# Editing a minibinder against FliW

The target is the flagellar assembly factor FliW from Proteinivoraceae.

Target sequence: MELKTARFGVLEVKEEKIITFPQGIPGFEHLTKYILLEEPDTNEAFYWLQSVEDGDISLLLTRPYLFTDYKVQLDRELLEDIGIKEEGQGEVFTVVNVPDDFHKATTNLMAPIILNSETMEGKQVILTETNWPIKYPLFSGEKRAEGGR

Starting binder: QKELKGSGLTEEKAQKILKRILEETFKIFLSKEQIKKFKKKGINLSFFLNEQSIYKNAYYFEKKYLNQ

The predicted pose of the binder on its target:
Amino acid sequence: MELKTARFGVLEVKEEKIITFPQGIPGFEHLTKYILLEEPDTNEAFYWLQSVEDGDISLLLTRPYLFTDYKVQLDRELLEDIGIKEEGQGEVFTVVNVPDDFHKATTNLMAPIILNSETMEGKQVILTETNWPIKYPLFSGEKRAEGGR
Amino acid sequence: QKELKGSGLTEEKAQKILKRILEETFKIFLSKEQIKKFKKKGINLSFFLNEQSIYKNAYYFEKKYLNQ
Repeated sequence: MELKTARFGVLEVKEEKIITFPQGIPGFEHLTKYILLEEPDTNEAFYWLQSVEDGDISLLLTRPYLFTDYKVQLDRELLEDIGIKEEGQGEVFTVVNVPDDFHKATTNLMAPIILNSETMEGKQVILTETNWPIKYPLFSGEKRAEGGR
Repeated sequence: QKELKGSGLTEEKAQKILKRILEETFKIFLSKEQIKKFKKKGINLSFFLNEQSIYKNAYYFEKKYLNQ
């Protein structure tokens, strides 16, 4: 199908590439269908989760283990509805926020997005029983400023 | 120059990419068509909505499921 997007212009969307979020994404619960697009020339550091139901909505994602030793224990029951049954299934991403001062970009380590490429389903999980921050700095200069209090 | 862990991408290059993304998002945000669409959907969105949406929904989760 053809999709008009605000960021990428007109895209050709193949049905087999559509990732379904059965519960939607917090803040966008009415949007359940997305495609995953790589940001070019980033060595797979950044991706976009582009809605196929609203071409104006895209979320910037990163791989959190690029920035910290990100280890999450996810209850099997939290991921059952997207078909994840074993440790190591699925890919883990986190949403990036880029403020006006892009040096202060952060990623939300409290709410990873888990994608199951075998079932083509995804879920954003909110880790309320952890100490992972919502605003984790991407860049080392900001991490020292945060830790230096 | 620092590299992101195992990626081969320096922080400096990543910052340049995020700067470009921010500038593109700013141009998109100022689009009259997009401003109308966001307002029609009850969403006052900019490129920063990811943070606001995630934070807002974490807040709702706490109010709805942990404080009740």

Every structure and outcome here is a computed prediction, and none has been checked by experiment.

## 1. L22F and S31T

In the binder's first helix, L22 rests against the target's V98 and D100, while the loop residue S31 has no lasting contact. Does this mutant show higher predicted affinity than the starting design?

Yes, and it becomes the current lead. F22 keeps both neighbours and adds the target's P99, a plausible partner for an aromatic ring, while T31 stays unengaged. The pose shifts, bringing the binder's I54 against the target's W48 and the binder's K56 to the target's G27 and F28. The ring may explain the gain, but the two edits arrive together.

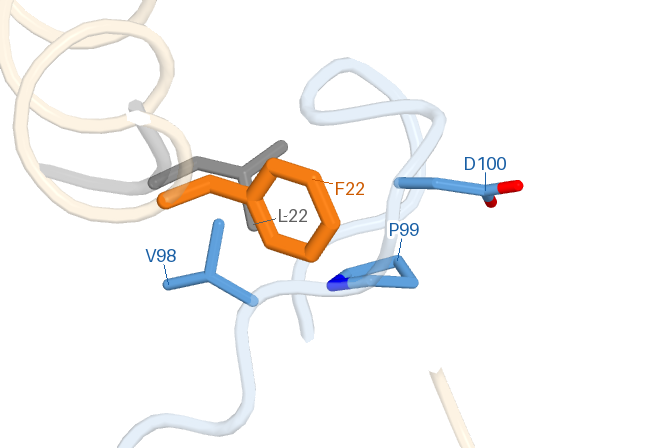
L22F beside the target's V98, P99 and D100, with the old side chain gray, the new one orange and target residues blue. These views use one predicted model apiece and draw its polar contacts as dashes; the description keeps to bonds found in a majority of the models.

## 2. N44K

The binder's N44 lies in a loop and holds nothing on the target. Would a lysine here be expected to bind better or worse than the current lead?

Worse. K44 finds no partner either. The binder's K5 regains a backbone hydrogen bond, but its K56 loses one to the target's G27, and its F61 leaves the target's M110. Perhaps asparagine helps shape the loop, an effect the contacts cannot establish.

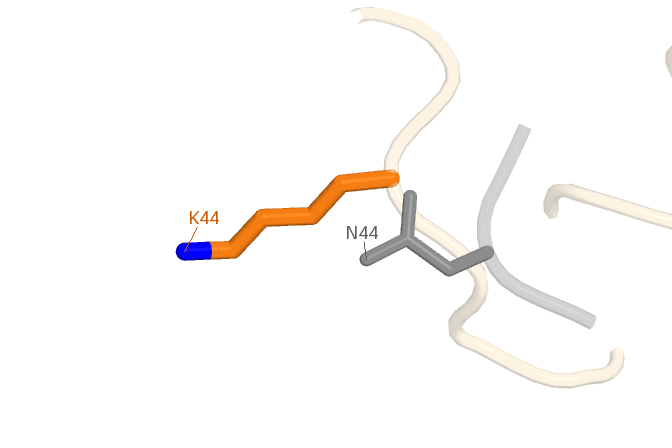
The N44K site, with no target residue near enough to draw.

## 3. K56E and E62K

In the binder's fourth helix, K56 lies against the target's G27 and F28 and hydrogen-bonds to the G27 backbone. The binder's E62 forms a salt bridge with the target's K135. Which way does predicted binding move when both charges are reversed?

Sharply downward. E56 only grazes F28, K62 has no stable contact, and the pose shifts, costing the binder's N57 its hydrogen bonds. Glutamate cannot donate a hydrogen bond as lysine does, and K62 may repel K135, so either edit could be responsible.

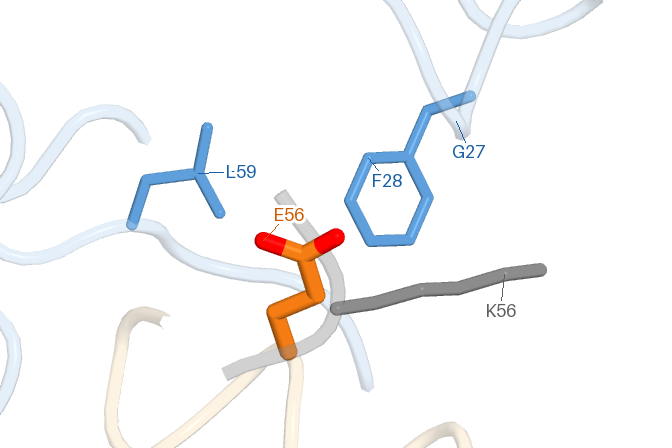
K56E with the target's G27, F28 and L59.

## 4. A58V

Also in the fourth helix, the binder's A58 sits against the target's N97. Is valine predicted to improve on the current lead?

No, it is a step backward. V58 loses the contact and the pose moves, pulling the binder's I54 and N57 from partners on the target. Valine branches close to the backbone, which may suit neither the helix nor this spot.

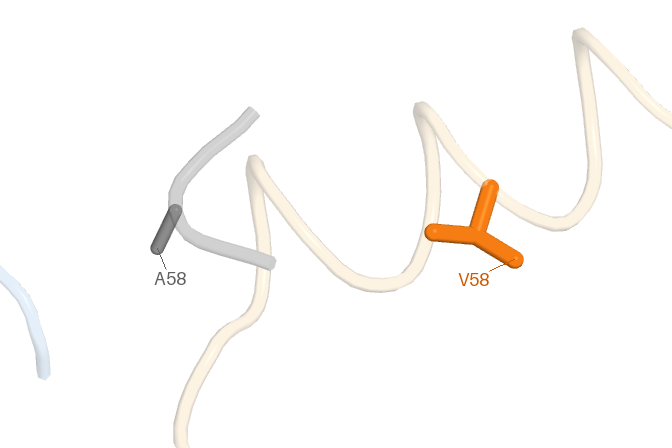
The A58V site, with no target residue within drawing range.

## 5. K19F

The binder's K19, in the first helix, leans on the target's F102. Does a phenylalanine here raise the predicted affinity?

No, it falls steeply, and the mutant cannot be placed on the target with confidence. Pairing aromatic rings sounds attractive, but a flexible lysine may lie along F102 in a way that a rigid ring cannot.

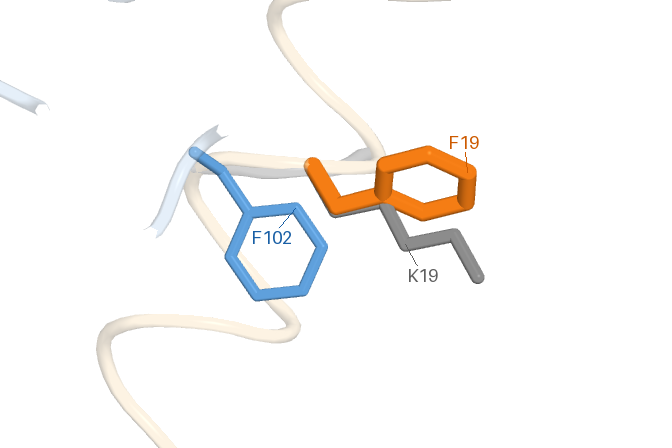
K19F next to the target's F102.

## 6. K5R and L66R

These loop positions lie near opposite ends of the binder. Its K5 touches the target's L66 and T68 and forms a salt bridge with D69. The binder's own L66 rests on the target's I134 and K135. Would two arginines be expected to bind better or worse?

Much worse, with no reliable pose. K5R preserves charge, whereas L66R puts a positive charge by a hydrophobic residue and a lysine. That makes L66R the likelier culprit, though neither edit is tried alone.

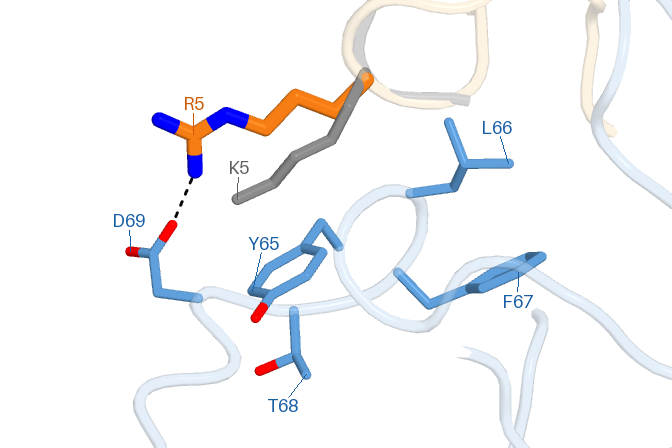
K5R with the target's Y65, L66, F67, T68 and D69.

## 7. L18Q and F22I

In the first helix, the binder's L18 nestles against the target's F46, V98 and F139, and its F22 covers the target's V98, P99 and D100. In which direction do these edits take predicted binding?

Far downward, and the binder's position becomes uncertain. Glutamine brings a polar amide to a hydrophobic patch, while isoleucine gives up the ring's broad face. Both could hurt, and their shares cannot be separated.

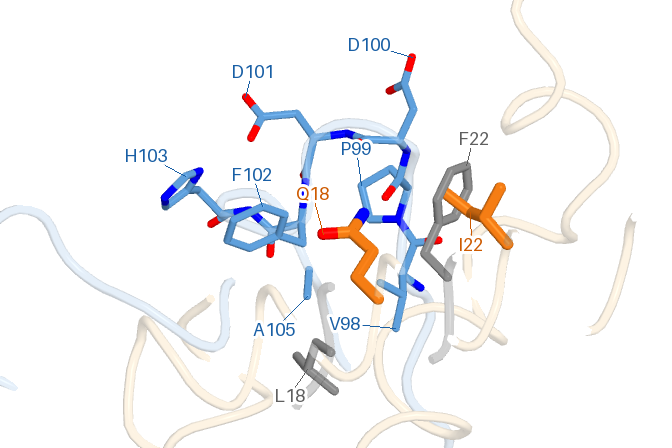
L18Q and F22I near the target's V98, P99, D100 and F102.

## 8. N57A

From the fourth helix, the binder's N57 hydrogen-bonds to the target's Q124 and the backbone of P26, and touches L59. Is alanine a predicted improvement?

No, it is a large step backward. A57 holds nothing, and in the shifted pose the binder's I54, A58 and Y60 lose contacts, although its S46 and Y55 gain some. The amide probably fixes this part of the binder in place, which a methyl group cannot do.

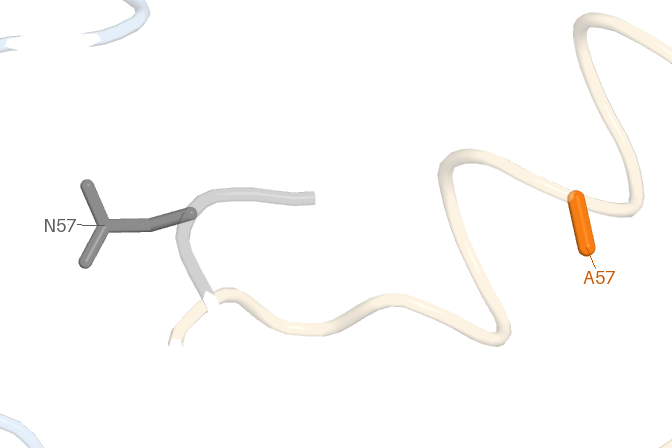
The N57A site, with no target residue close enough to show.

## 9. I54H

The binder's loop residue I54 touches the target's W48, S58 and L59, and forms a backbone-to-backbone hydrogen bond with S58. Does histidine enhance the modelled affinity?

No, it is comparable, and the current lead stays. H54 keeps the backbone bond and lies against the target's W48, L59 and L60. Backbone pairing needs no particular side chain, and the ring seems an adequate substitute for isoleucine.

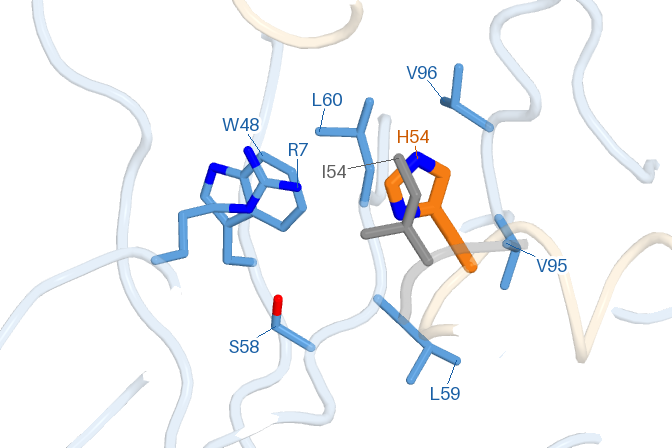
I54H among the target's W48, S58, L59 and L60.

## 10. E11I and A58N

Early in the first helix, the binder's E11 touches the target's F139, while its A58 meets the target's N97. Would this mutant be expected to bind better or worse than the current lead?

About the same, so neither edit is kept. I11 still touches F139. N58 stays against N97 and adds a hydrogen bond to the target's V96 backbone. The edits could offset each other, but asparagine's fit suggests that valine's trouble at 58 was more than size alone.

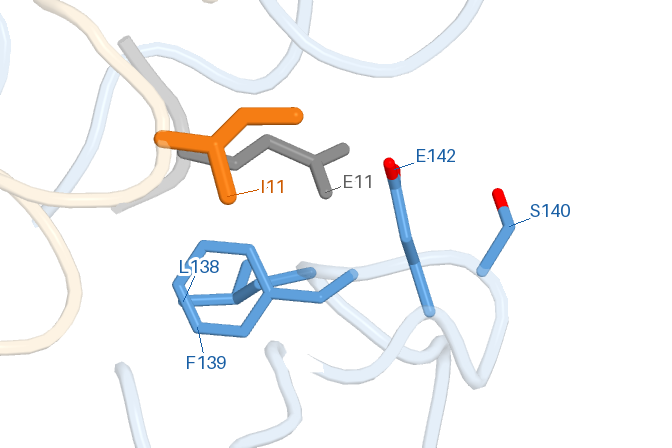
E11I beside the target's L138, F139 and S140.

## 11. F29E

The binder's F29, late in the first helix, rests on the target's A6 and D56. Which way does glutamate move predicted binding?

Steeply downward, leaving no dependable pose. The edit removes a hydrophobic ring and puts a negative charge near an aspartate, so lost packing and repulsion may both contribute.

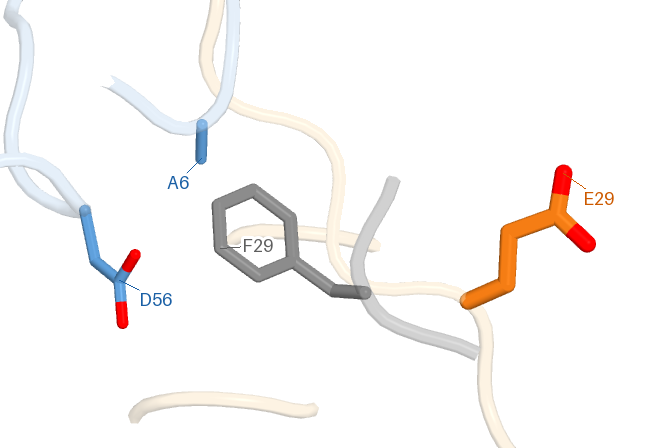
F29E with the target's A6 and D56.

## 12. L9N and Y60G

The binder's L9, in a loop, touches the target's T42, and its Y60, in the fourth helix, lies on the target's P26. Is this pair predicted to improve on the current lead?

No, it does far worse, and no trustworthy complex emerges. Glycine removes the ring from the proline and tends to loosen helices, while asparagine makes position 9 polar. Either could account for the loss.

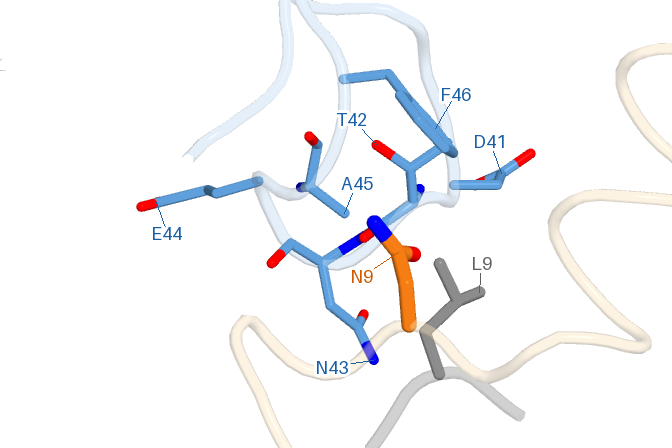
L9N near the target's D41, T42, N43 and F46.

## 13. E62Q

This edit returns to the binder's E62 and its salt bridge with the target's K135. Does glutamine give higher predicted affinity?

No, much lower, and the pose is unresolved. Glutamine keeps nearly the same shape without the charge, so the charge appears to be what matters. That also fits the earlier mutant carrying E62K.

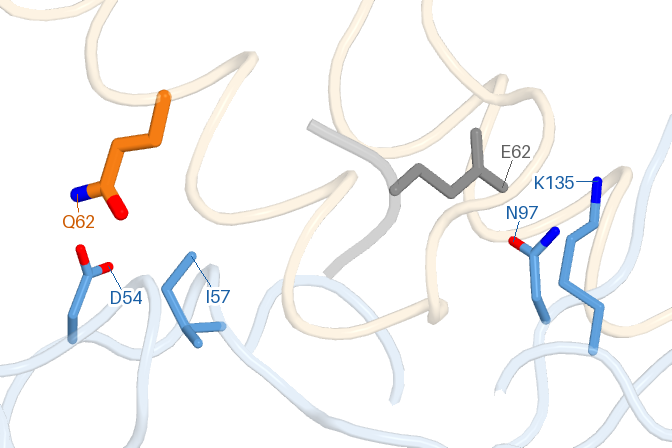
E62Q with the target's D54, I57, N97 and K135.

## 14. Q15P

Within the first helix, the binder's Q15 lies against the target's F102, H103 and F139. Would proline be expected to bind better or worse?

Far worse, with no convincing placement. Proline lacks the backbone NH that a helix needs, so it probably distorts this one as well as removing glutamine's reach.

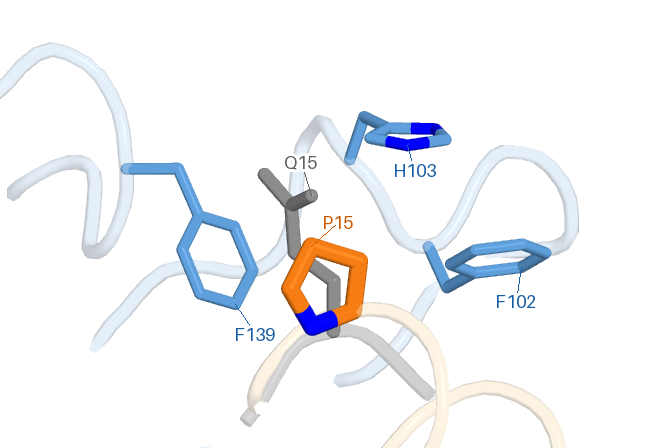
Q15P beside the target's F102, H103 and F139.

## 15. F26V

The binder's F26 belongs to the first helix and has no persistent contact with the target. In which direction does valine send predicted binding?

Upward, and this mutant becomes the current lead. V26 makes no contact either. Elsewhere, the binder's Y60 reaches the target's G27 and its K5 leaves the target's T68. These small changes hardly explain the gain, which may come from packing within the binder.

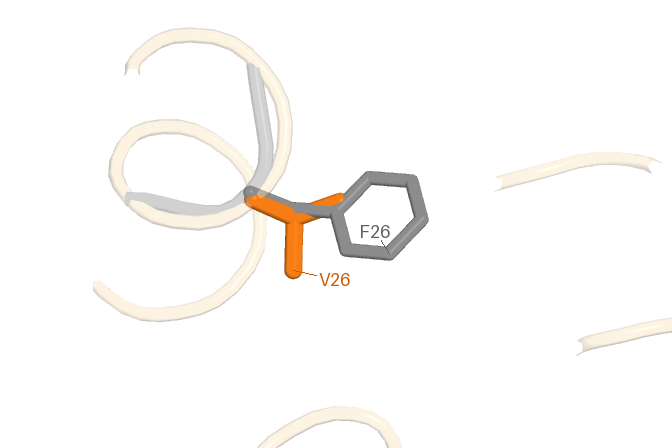
The F26V site, with no target residue near enough to draw.

## 16. I21D

In the same helix, the binder's I21 sits on the target's W48 and L60. Is aspartate a predicted improvement on the current lead?

No, it is a major setback, and the binder has no assured pose. Burying a carboxylate against tryptophan and leucine would strip away its water with little in return.

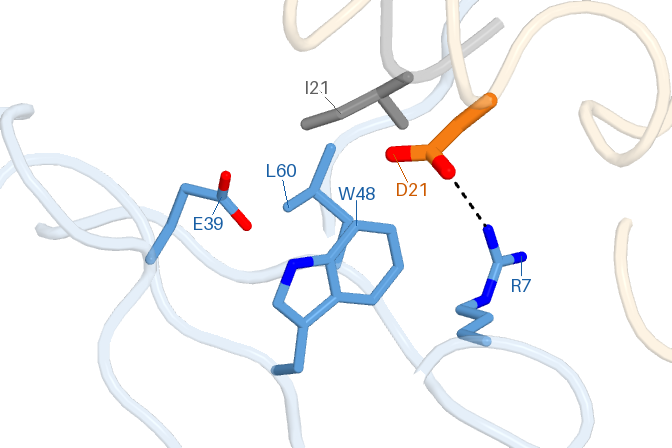
I21D with the target's R7, E39, W48 and L60.

## 17. F48V

The binder's F48, in the third helix, makes no regular contact with the target. Does valine enhance the predicted affinity?

Yes, and it joins the current lead. V48 stays off the target, but the binder's S46 now hydrogen-bonds to the target's D100, and its S53 to the target's D56 backbone. The binder's F22 lets go of the target's V98. The smaller side chain may let nearby segments settle closer.

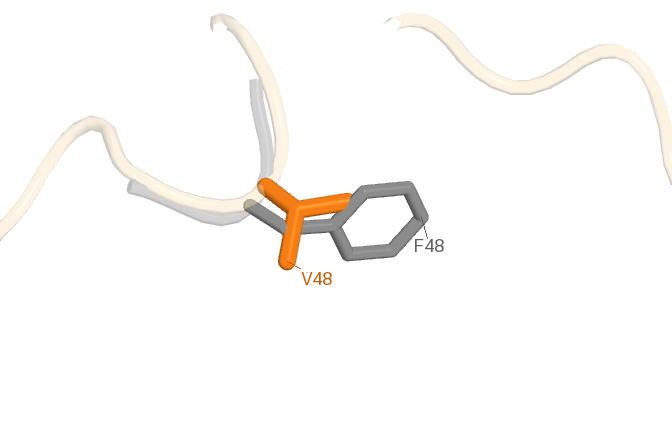
The F48V site, with no target residue within drawing range.

## 18. Y65H

In the fourth helix, the binder's Y65 covers the target's M110 and I134. Would histidine be expected to bind better or worse than the current lead?

Much worse. H65 holds neither residue, and the binder's N57 and L66 lose touch with the target's F28 and K135, respectively. A smaller, more polar ring probably cannot cover this hydrophobic patch.

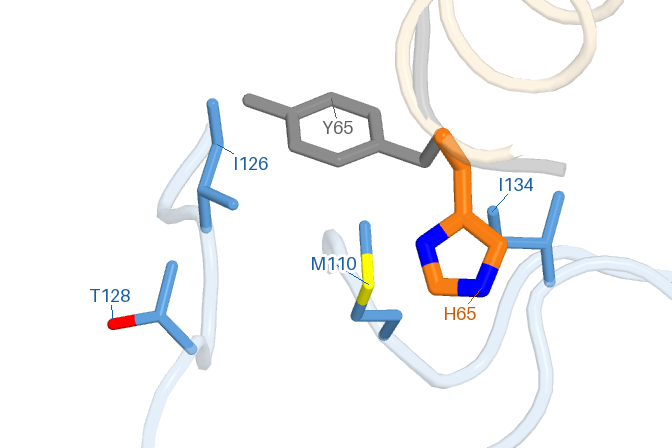
Y65H near the target's M110, I126, T128 and I134.

## 19. N50Q

The binder's N50 sits in a loop with no settled partner on the target. Which way does glutamine move predicted binding?

Neither way, and the current lead stands. Q50 is equally unengaged, so lengthening the amide side chain seems to matter little here.

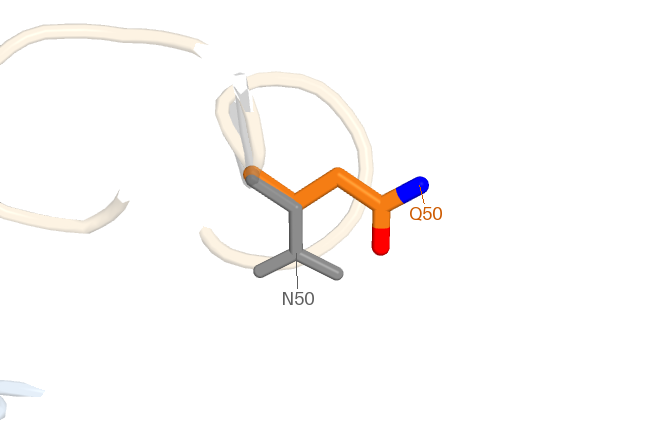
The N50Q site, with no target residue close enough to show.

## What does FliW want from a binder?

The best design carries L22F, F26V, S31T and F48V. It is predicted to bind far better than the start, with a confidently modelled interface.

Final sequence: QKELKGSGLTEEKAQKILKRIFEETVKIFLTKEQIKKFKKKGINLSFVLNEQSIYKNAYYFEKKYLNQ

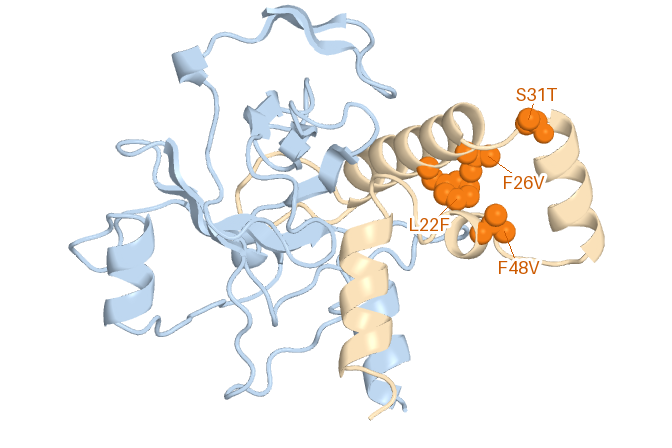
The final complex, with the target pale blue, the binder pale orange and side chains that differ from the start as orange spheres.

Along the binder's first helix, the predictions favor hydrophobic side chains: I21 on the target's W48 and L60, F29 near its D56 and, on evidence from paired edits, L18 on its F46, V98 and F139 and F22 on its P99. They also favor keeping the binder's Q15 and K19 against the target's F102.

In the fourth helix, they favor an amide at 57 for the target's P26 backbone and Q124, a negative charge at 62 for its K135, and a large aromatic ring at 65 for its M110 and I134. The binder's K56, Y60 and L66 also look worth keeping, though none is changed alone. Position 54 accepts histidine with its backbone bond intact, and away from the target, valine is preferred to phenylalanine at 26 and 48.

The predictions argue against charges on hydrophobic patches, proline within the first helix, phenylalanine at 19, lysine at 44 and valine at 58.